# Designing a nanobody against mouse ADAM12

The target is the peptidase M12B domain of mouse disintegrin and metalloproteinase domain-containing protein 12 (ADAM12).

Target sequence: KYVELVIVADNREFQRQGKDLEKVKQRLIEIANHVDKFYRPLNIRIVLVGVEVWNDIDKCSISQDPFTSLHEFLDWRKIKLLPRKSHDNAQLISGVYFQGTTIGMAPIMSMCTAEQSGGVVMDHSDSPLGAAVTLAHELGHNFGMNHDTLERGCSCRMAAEKGGCIMNPSTGFPFPMVFSSCSRKDLEASLEKGMGMCLFNLP

Starting nanobody, numbered sequentially rather than by an antibody scheme: EVQLVESGGGLVQPGGSLTLSCAASGFTFINYRMAWYRQAPGKKRELVAFITDEGRTSYMDSVKGRFTISRDNAKNSVYLQMNSLRAEDTAVYYCAAMDIYTAKLSWGQGTLVTVSS

Here is the predicted structure of the unmutated complex.
């Protein structure tokens, strides 16, 4: 199964990376490579089919409000990106620091849809691994994965002090690199319902 | 068909308290992230606090420790408890709902909070 991914960097991300277009592009490529490694054990491959950097002005309104930023990005993707670039999912890497403790947001069970297949990700760490974990987390929501919680009894083969699992409600350093038993079950249930039919087509 | 109705606004002295309520109808409440926004005259609407479908909360820095957001899924309601109110908290407060599946935002009509001596 393949996800054709586009990653977009907003203008604040461009600025934070020293207004160096090639540096931003390389960072987005590194992020995608990490995410592909995280998804490989789930038999999902992440194929980066495009990068876009907003090096002049933002193409939609991105702010510290993650709710409106997500809505604006998904609307822009549907209206402006999808018609000119075939892809399954788009993720925004933002240099804007979202309000509170929020570092990403995405709709649940939305993969391959014209309206909802995507998310917003705050680039909160010098290491591209931080953004990669958050992107993998938001992509997990798009696949129908819920957060790992105690009441769900999610098993994670990586100990909490070594980072735990990607769908943990709180992630930080050390960064998680694996999915829990709950994430695998949620993904299997979503695929069984027909979620992500576009993923069976090879690039 | 999402309908959100705020109540509980009013005039209060600095240091006082108010509880805002938002009654929701026309949708499956547990599938929504709920938020309170506010808009002071001449300013942009800003996110004050939100509570996820799973009950996780987030607050803007200026209200942390003073405001508490909560939800009651049995009553399809969200609340904002506002303590230690200050003049800068004066605004129209809006309830908002985001569908966890579509990311569509819906808004209430607002309730006015005035903090004045």
């Amino acid at each position: 199964k393949y996800v054709e991914l586009v990653i977009v960097a907003d203008n604040r991300e461009f600025q934070r990376q020293g207004k160096d277009l090639e540096k931003v592009k390389q960072r987005l490529i590194e992020i995608a490579n990490h995410v592909d490694k995280f998804y490989r054990p789930l038999n999902i491959r992440i194929v980066l089919v495009g990068v876009e950097v907003w090096n002049d002005i933002d193409k939609c309104s991105i702010s510290q409000d993650p709710f409106t930023s997500l809505h604006e990005f998904l609307d822009w993707r549907k209206i402006k990106l999808l018609p000119r670039k075939s892809h399954d999912n788009a993720q925004l890497i933002s240099g804007v620091y979202f309000q509170g403790t929020t570092i990403g947001m995405a709709p649940i069970m939305s993969m391959c849809t014209a309206e909802q297949s995507g998310g917003v990700v705050m680039d909160h760490s010098d290491s591209p691994l931080g953004a990669a974990v958050t992107l993998a987390h938001e992509l997990g929501h798009n696949f129908g994965m819920n957060h790992d919680t105690l009441e769900r009894g999610c098993s994670c083969r990586m100990a909490a002090e070594k980072g735990g699992c990607i769908m943990n409600p709180s992630t930080g350093f050390p960064f998680p690199m694996v999915f829990s038993s709950c994430s695998r079950k949620d993904l299997e249930a979503s695929l069984e319902k027909g979620m992500g039919m576009c993923l069976f087509n090879l690039p | 068909e999402v309908q959100l109705v705020e109540s509980g606004g009013g005039l209060v002295q600095p240091g006082g308290s108010l509880t805002l309520s938002c009654a929701a109808s026309g949708f499956t409440f547990i599938n929504y992230r709920m938020a309170w926004y506010r808009q002071a005259p001449g300013k942009k609407r800003e996110l004050v606090a939100f509570i996820t479908d799973e009950g996780r909360t987030s607050y803007m820095d200026s209200v942390k420790g003073r405001f508490t957001i909560s939800r009651d899924n049995a009553k399809n309601s969200v609340y904002l408890q506002m303590n230690s109110l200050r003049a800068e908290d004066t605004a129209v407060y809006y309830c908002a709902a985001m569908d966890i599946y579509t990311a569509k935002l819906s808004w209430g009509q607002g309730t006015l909070v005035t903090v004045s001596s």

Every structure and binding outcome here comes from computation, not from experimental measurement.

## Candidate 1

What does the swap R56Q, in CDR2, do to the starting nanobody?

Prediction: The swap is predicted to strengthen binding, and this candidate becomes the current lead. Binder R56 lies against target P169 and hydrogen-bonds to target S170, whereas the shorter, neutral glutamine only grazes target H147 and P169. The contacts do not explain the gain, but they suggest that the bond to S170 is dispensable.

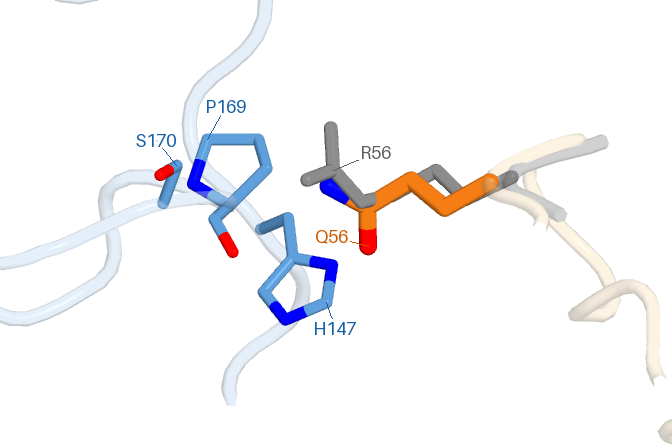
R56Q is shown with the old side chain in gray, the new one in orange, and target H147, P169 and S170 in blue. In every panel, a dashed line is a polar contact in that particular model; the text goes by what most predictions agree on, which may be fewer bonds.

## Candidate 2

How does the current lead respond to R33W in CDR1 together with M98Y in CDR3?

Prediction: Predicted binding is improved, and both swaps are carried forward. Binder R33 contacts target F67 and hydrogen-bonds to the backbone of target A106. Tryptophan gives up that bond, keeps F67 and adds target M105. At binder position 98, methionine meets target F67 and L70, while tyrosine retains F67.

Elsewhere, binder L47 gains contact with F67 but loses its backbone hydrogen bond to target Q99, and binder T102 and L105 lose target Q116 and T68, respectively. Surrounding the hydrophobic F67 ring with aromatic side chains plausibly outweighs these losses, though neither swap can be credited alone.

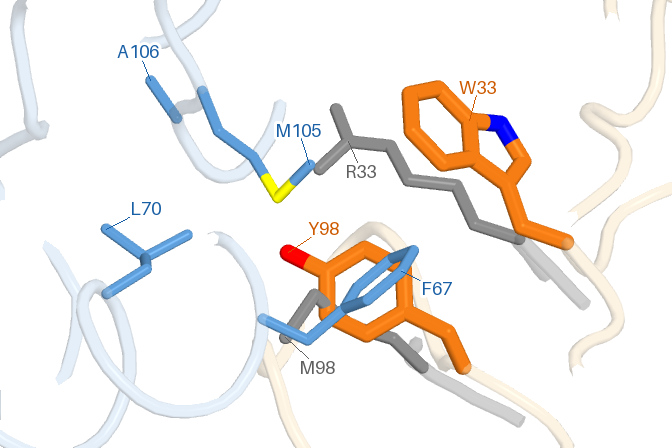
R33W and M98Y appear with target F67, L70, M105 and A106.

## Candidate 3

What follows when Y98K puts lysine in place of the new CDR3 tyrosine?

Prediction: The predicted effect is strongly negative, so the current lead keeps Y98. The tyrosine rests against target F67, but the lysine variant cannot be placed reliably on the target. A flexible, charged side chain is probably a poor neighbor for that nonpolar ring.

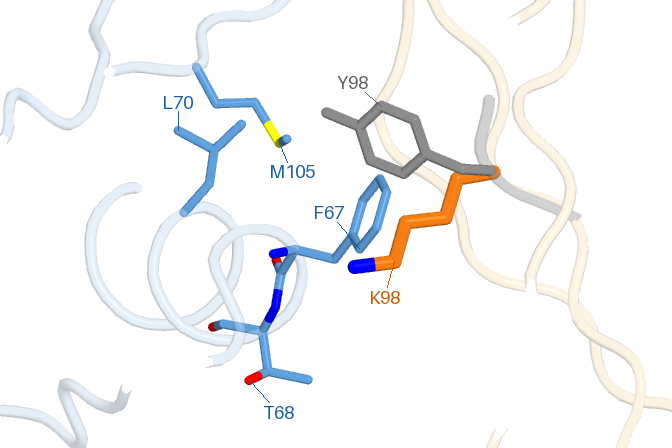
The Y98K variant is laid onto the earlier design's pose, beside target F67, T68, L70 and M105.

## Candidate 4

How does Y59T, in CDR2, compare with the current lead?

Prediction: Predicted binding is greatly reduced, and the swap is dropped. Both side chains merely brush target Q99 and G100, although binder L105 loses its contact with target F67 in the variant. The local contacts do not account for so large a change. The tyrosine may instead help support the nanobody's own structure.

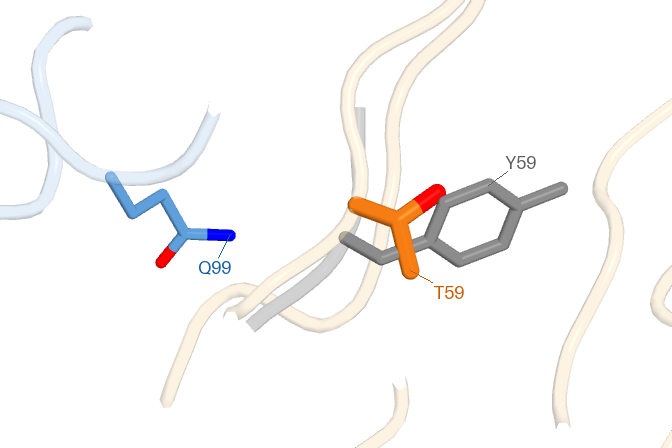
Y59T is shown near target Q99.

## Candidate 5

What is the effect of F50L, which trades a CDR2 phenylalanine for leucine?

Prediction: This swap is predicted to weaken binding sharply, and F50 stays. Binder F50 sits against target F67, and with leucine no dependable binding arrangement emerges. Since leucine is also hydrophobic, the size and flat face of the ring may be what matters here.

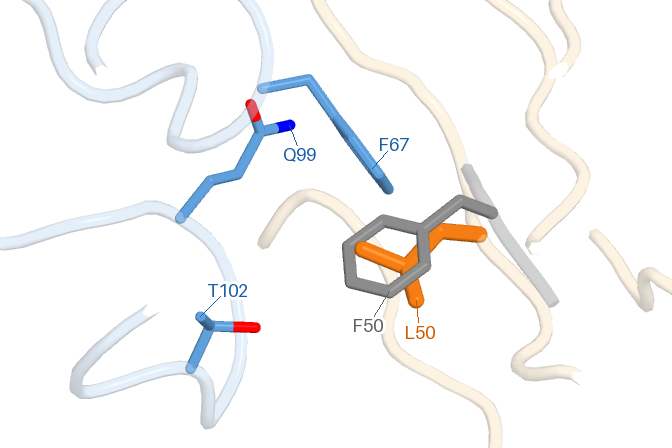
F50L appears alongside target F67, Q99 and T102.

## Candidate 6

In CDR3, what happens with A103Y?

Prediction: The predicted effect is large and negative, leaving the current lead as it is. In that lead, the methyl group of binder A103 nestles against target L70 and P107. The tyrosine variant has no trustworthy modelled position, so its contacts are unknown. A likely reading is that a bulky ring overfills a space suited to alanine.

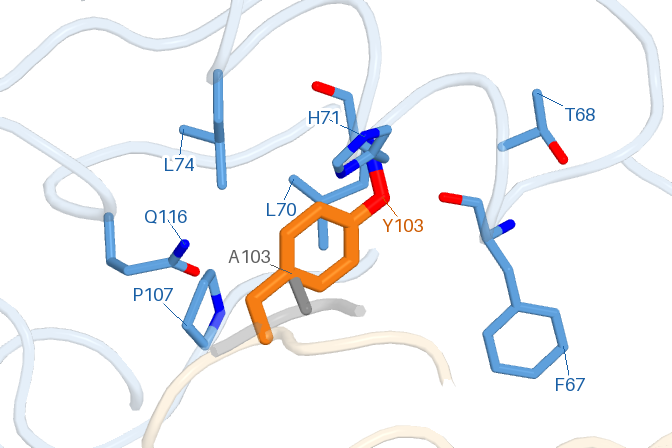
A103Y is shown among target residues including F67, L70, H71, L74 and P107.

## Candidate 7

How does the nanobody fare with Y101N, also in CDR3?

Prediction: Predicted binding is much reduced, and the swap is not kept. Binder Y101 lies across target I108 and M109, both hydrophobic loop residues. With asparagine, the complex cannot be modelled with confidence. A short polar amide presumably cannot cover this patch as the ring does.

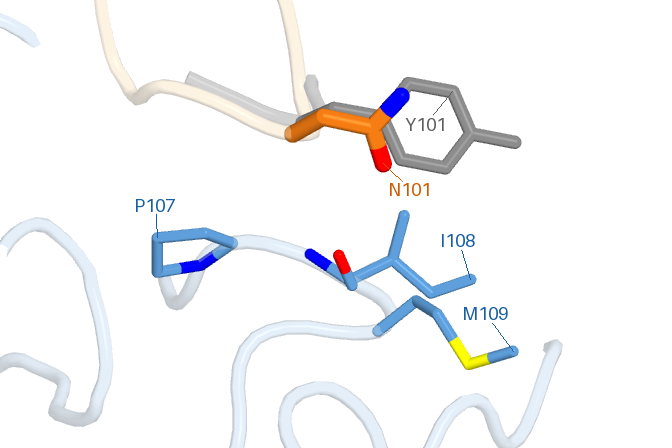
Y101N appears with target P107, I108 and M109.

## Candidate 8

What does I100Q, a CDR3 swap from isoleucine to glutamine, do?

Prediction: It is predicted to strengthen binding greatly, and it joins R56Q, R33W and M98Y in the current lead. Both the old and the new residue touch target I108 and form a backbone-to-backbone hydrogen bond with it, so the contacts leave the gain unexplained. One possibility is that glutamine's polar tip suits a partly exposed position while its methylene groups maintain the packing.

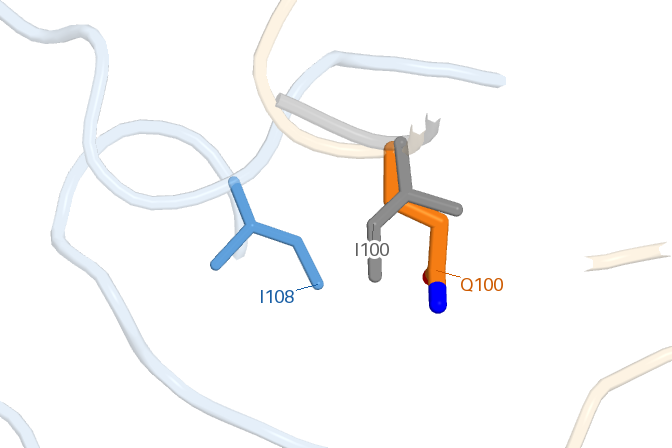
I100Q is shown next to target I108.

## Candidate 9

What happens when S58Y is added to CDR2 of this new lead?

Prediction: The predicted effect is strongly negative, and S58 remains. The serine skims the target loop from Q99 to T102. Tyrosine makes firmer contact with target T101, and binder L47 regains its backbone hydrogen bond to target Q99. Added contacts need not mean a better fit: the large ring may disturb how the rest of the nanobody sits.

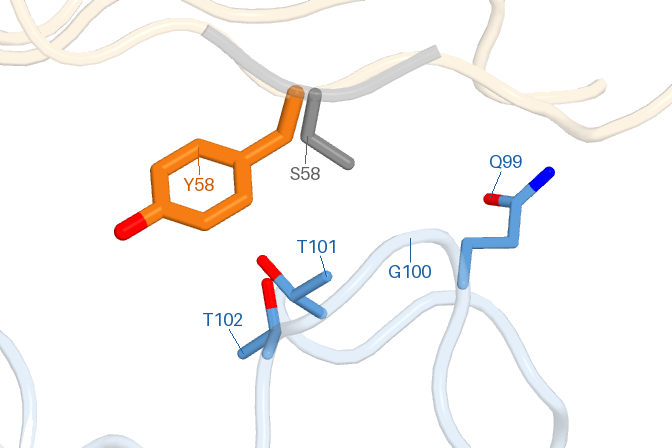
S58Y appears beside target Q99, G100, T101 and T102.

## Candidate 10

How do S58G in CDR2 and Y98M in CDR3 perform as a pair?

Prediction: Together they are predicted to weaken binding substantially, so neither is adopted. Glycine narrows the light touch of binder S58 on the target loop to G100 alone. Methionine reaches target F67 and M105, just as binder Y98 does in the current lead, and the backbone bond from binder L47 to target Q99 returns. Extra backbone flexibility, the loss of an aromatic ring or both could be responsible, and this pair cannot separate them.

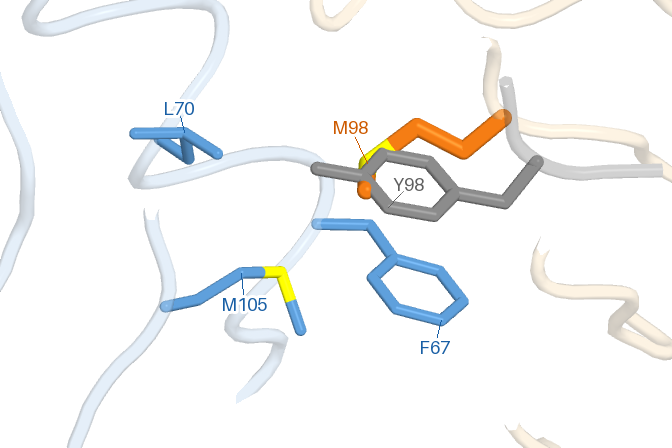
The Y98M swap is shown with target F67, L70 and M105.

## Candidate 11

What is the outcome of I30S in CDR1?

Prediction: Predicted binding is essentially unchanged, and the current lead keeps I30. Neither isoleucine nor serine makes lasting contact with the target, which probably explains why a change in both size and polarity is tolerated.

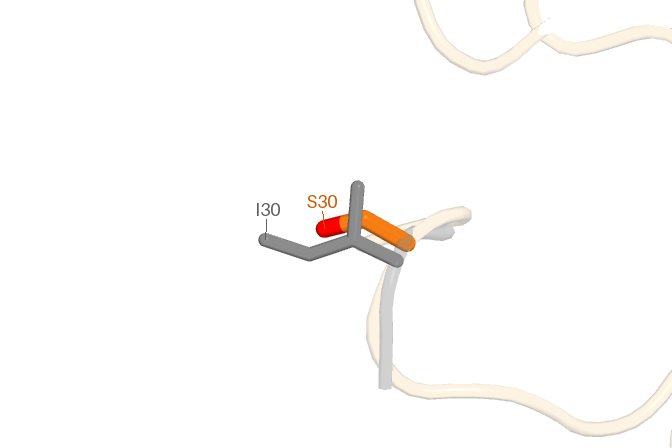
I30S is shown with no target residue close enough to be drawn.

## Candidate 12

What does Y59L do in CDR2?

Prediction: The predicted effect is about neutral, so the current lead stands. Like tyrosine, leucine makes only glancing contact with target Q99 and G100. Threonine does the same in an earlier lead, yet fares far worse. This suggests that binder position 59 needs a reasonably large hydrophobic side chain, aromatic or not, perhaps for structural support.

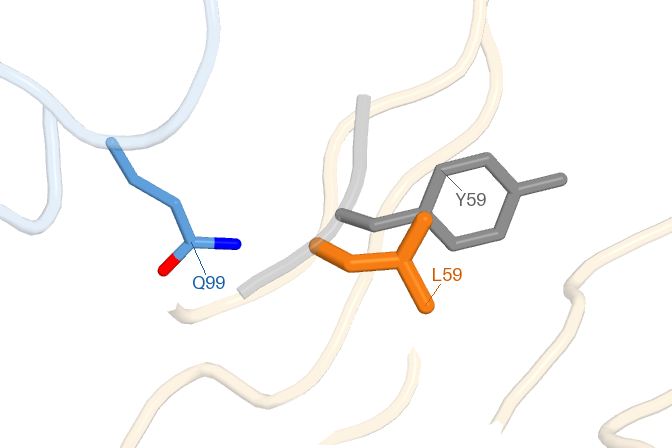
Y59L appears near target Q99.

## Candidate 13

How does the CDR2 swap F50I affect the current lead?

Prediction: Predicted binding is sharply reduced, and the swap is set aside. Isoleucine still meets target F67, as binder F50 does, so simply touching that residue is not enough. A side chain that branches close to the backbone probably matches the target ring less well than a flat phenyl group.

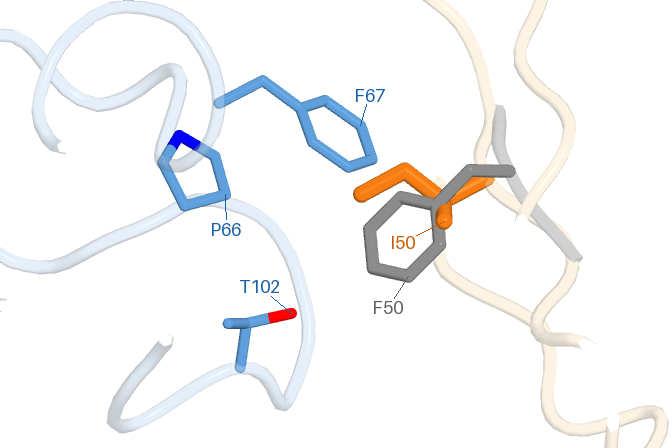
F50I is shown with target P66, F67 and T102.

## Candidate 14

What about F50M at the same position?

Prediction: Methionine is predicted to weaken binding, and F50 is retained. Contact with target F67 persists, and binder L47 recovers its backbone hydrogen bond to target Q99. The penalty is smaller than those for leucine and isoleucine, perhaps because an unbranched, flexible chain adapts better to F67 without fully replacing an aromatic partner.

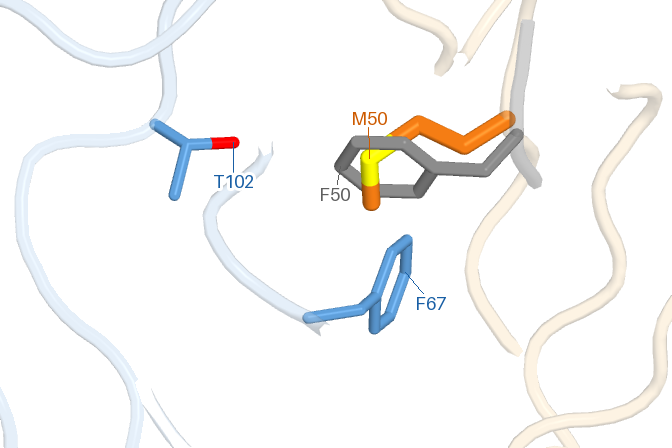
F50M appears beside target F67 and T102.

## Candidate 15

What results from S58R, which places arginine in CDR2?

Prediction: The predicted effect is heavily negative, and the current lead is unchanged. Arginine presses against target G100, where serine only brushes the loop spanning target Q99 to T102. Taken with S58Y, this points to limited room for a large side chain, although the new charge may also contribute.

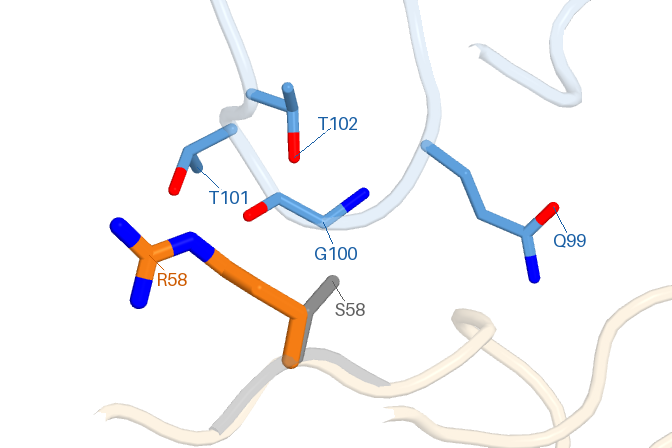
S58R is shown with target Q99, G100, T101 and T102.

## Candidate 16

How does Y101S in CDR3 compare with the current lead?

Prediction: Predicted binding is reduced, so Y101 stays. The tyrosine's close contact with target I108 and M109 gives way to faint contact with target P107, I108 and Q116. Like asparagine, serine seems too small and polar to cover the hydrophobic patch.

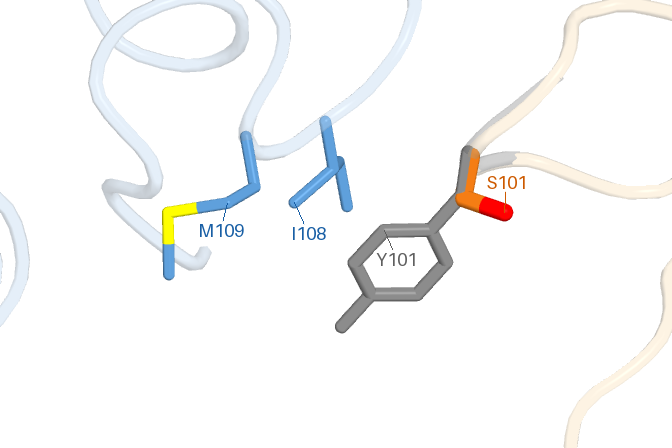
Y101S appears next to target I108 and M109.

## Candidate 17

What happens when CDR3 carries both Y98F and Y101I?

Prediction: The pair's predicted effect is negative, and neither swap is carried forward. Binder F98 preserves the tyrosine's contacts with target F67 and M105. Binder I101, however, only grazes target P107, I108 and Q116, where Y101 lies firmly against I108 and M109. Binder Q100 also loses its packing against target I108, and binder A103 loses target P107. These changes make position 101 the likelier cause, but neither swap is tested alone.

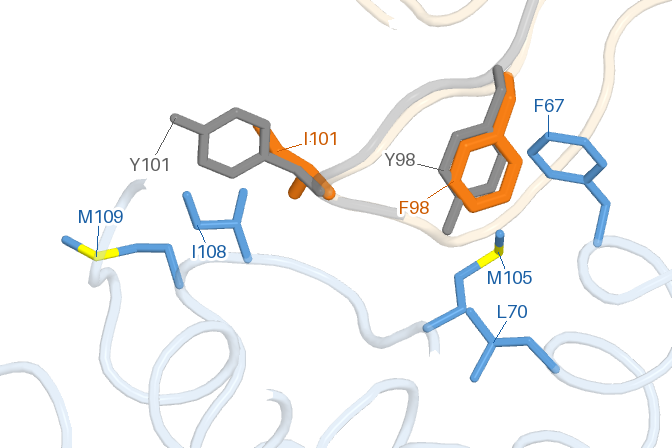
Y98F and Y101I are shown with target F67, L70, M105, I108 and M109.

## The final design

The best design overall is candidate 8, which carries R33W, R56Q, M98Y and I100Q. Its predicted binding is greatly improved over the starting nanobody, and its interface is modelled with confidence.

Final sequence: EVQLVESGGGLVQPGGSLTLSCAASGFTFINYWMAWYRQAPGKKRELVAFITDEGQTSYMDSVKGRFTISRDNAKNSVYLQMNSLRAEDTAVYYCAAYDQYTAKLSWGQGTLVTVSS

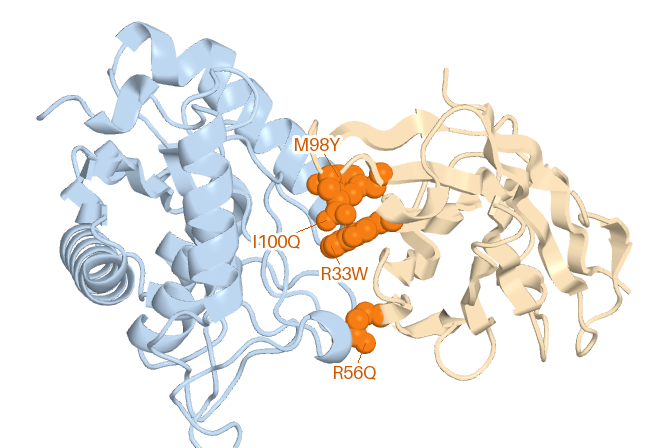
The whole final complex is shown with the target in pale blue, the binder in pale orange and the side chains that differ from the start as orange spheres.

## What this target wants from a binder

The predictions favor a hydrophobic, largely aromatic cluster around F67, which sits in a target helix. Binder W33, F50 and Y98 supply the rings, L47 and L105 complete the cluster, and W33 and Y98 also reach target M105. Phenylalanine outperforms every alternative tried at position 50, while the benefit of W33 and Y98 is seen as a pair.

Along the target loop from P107 to M109, the favored binder has tyrosine at 101 to cover I108 and M109, glutamine at 100 with a backbone hydrogen bond to I108, and a small alanine at 103 against target L70 and P107. Hydrogen bonds from binder Y37 to target D65 and from binder E54 to target H147 appear in both the starting and final designs, though no swap tests them. Glutamine is preferred to arginine at binder position 56, and serine is the best residue tried at 58.

The predictions argue against bulky side chains at binder positions 58 and 103, lysine at 98, aliphatic replacements at 50, small polar residues at 101 and threonine at 59. Serine at 30 and leucine at 59 are tolerated but offer no clear gain.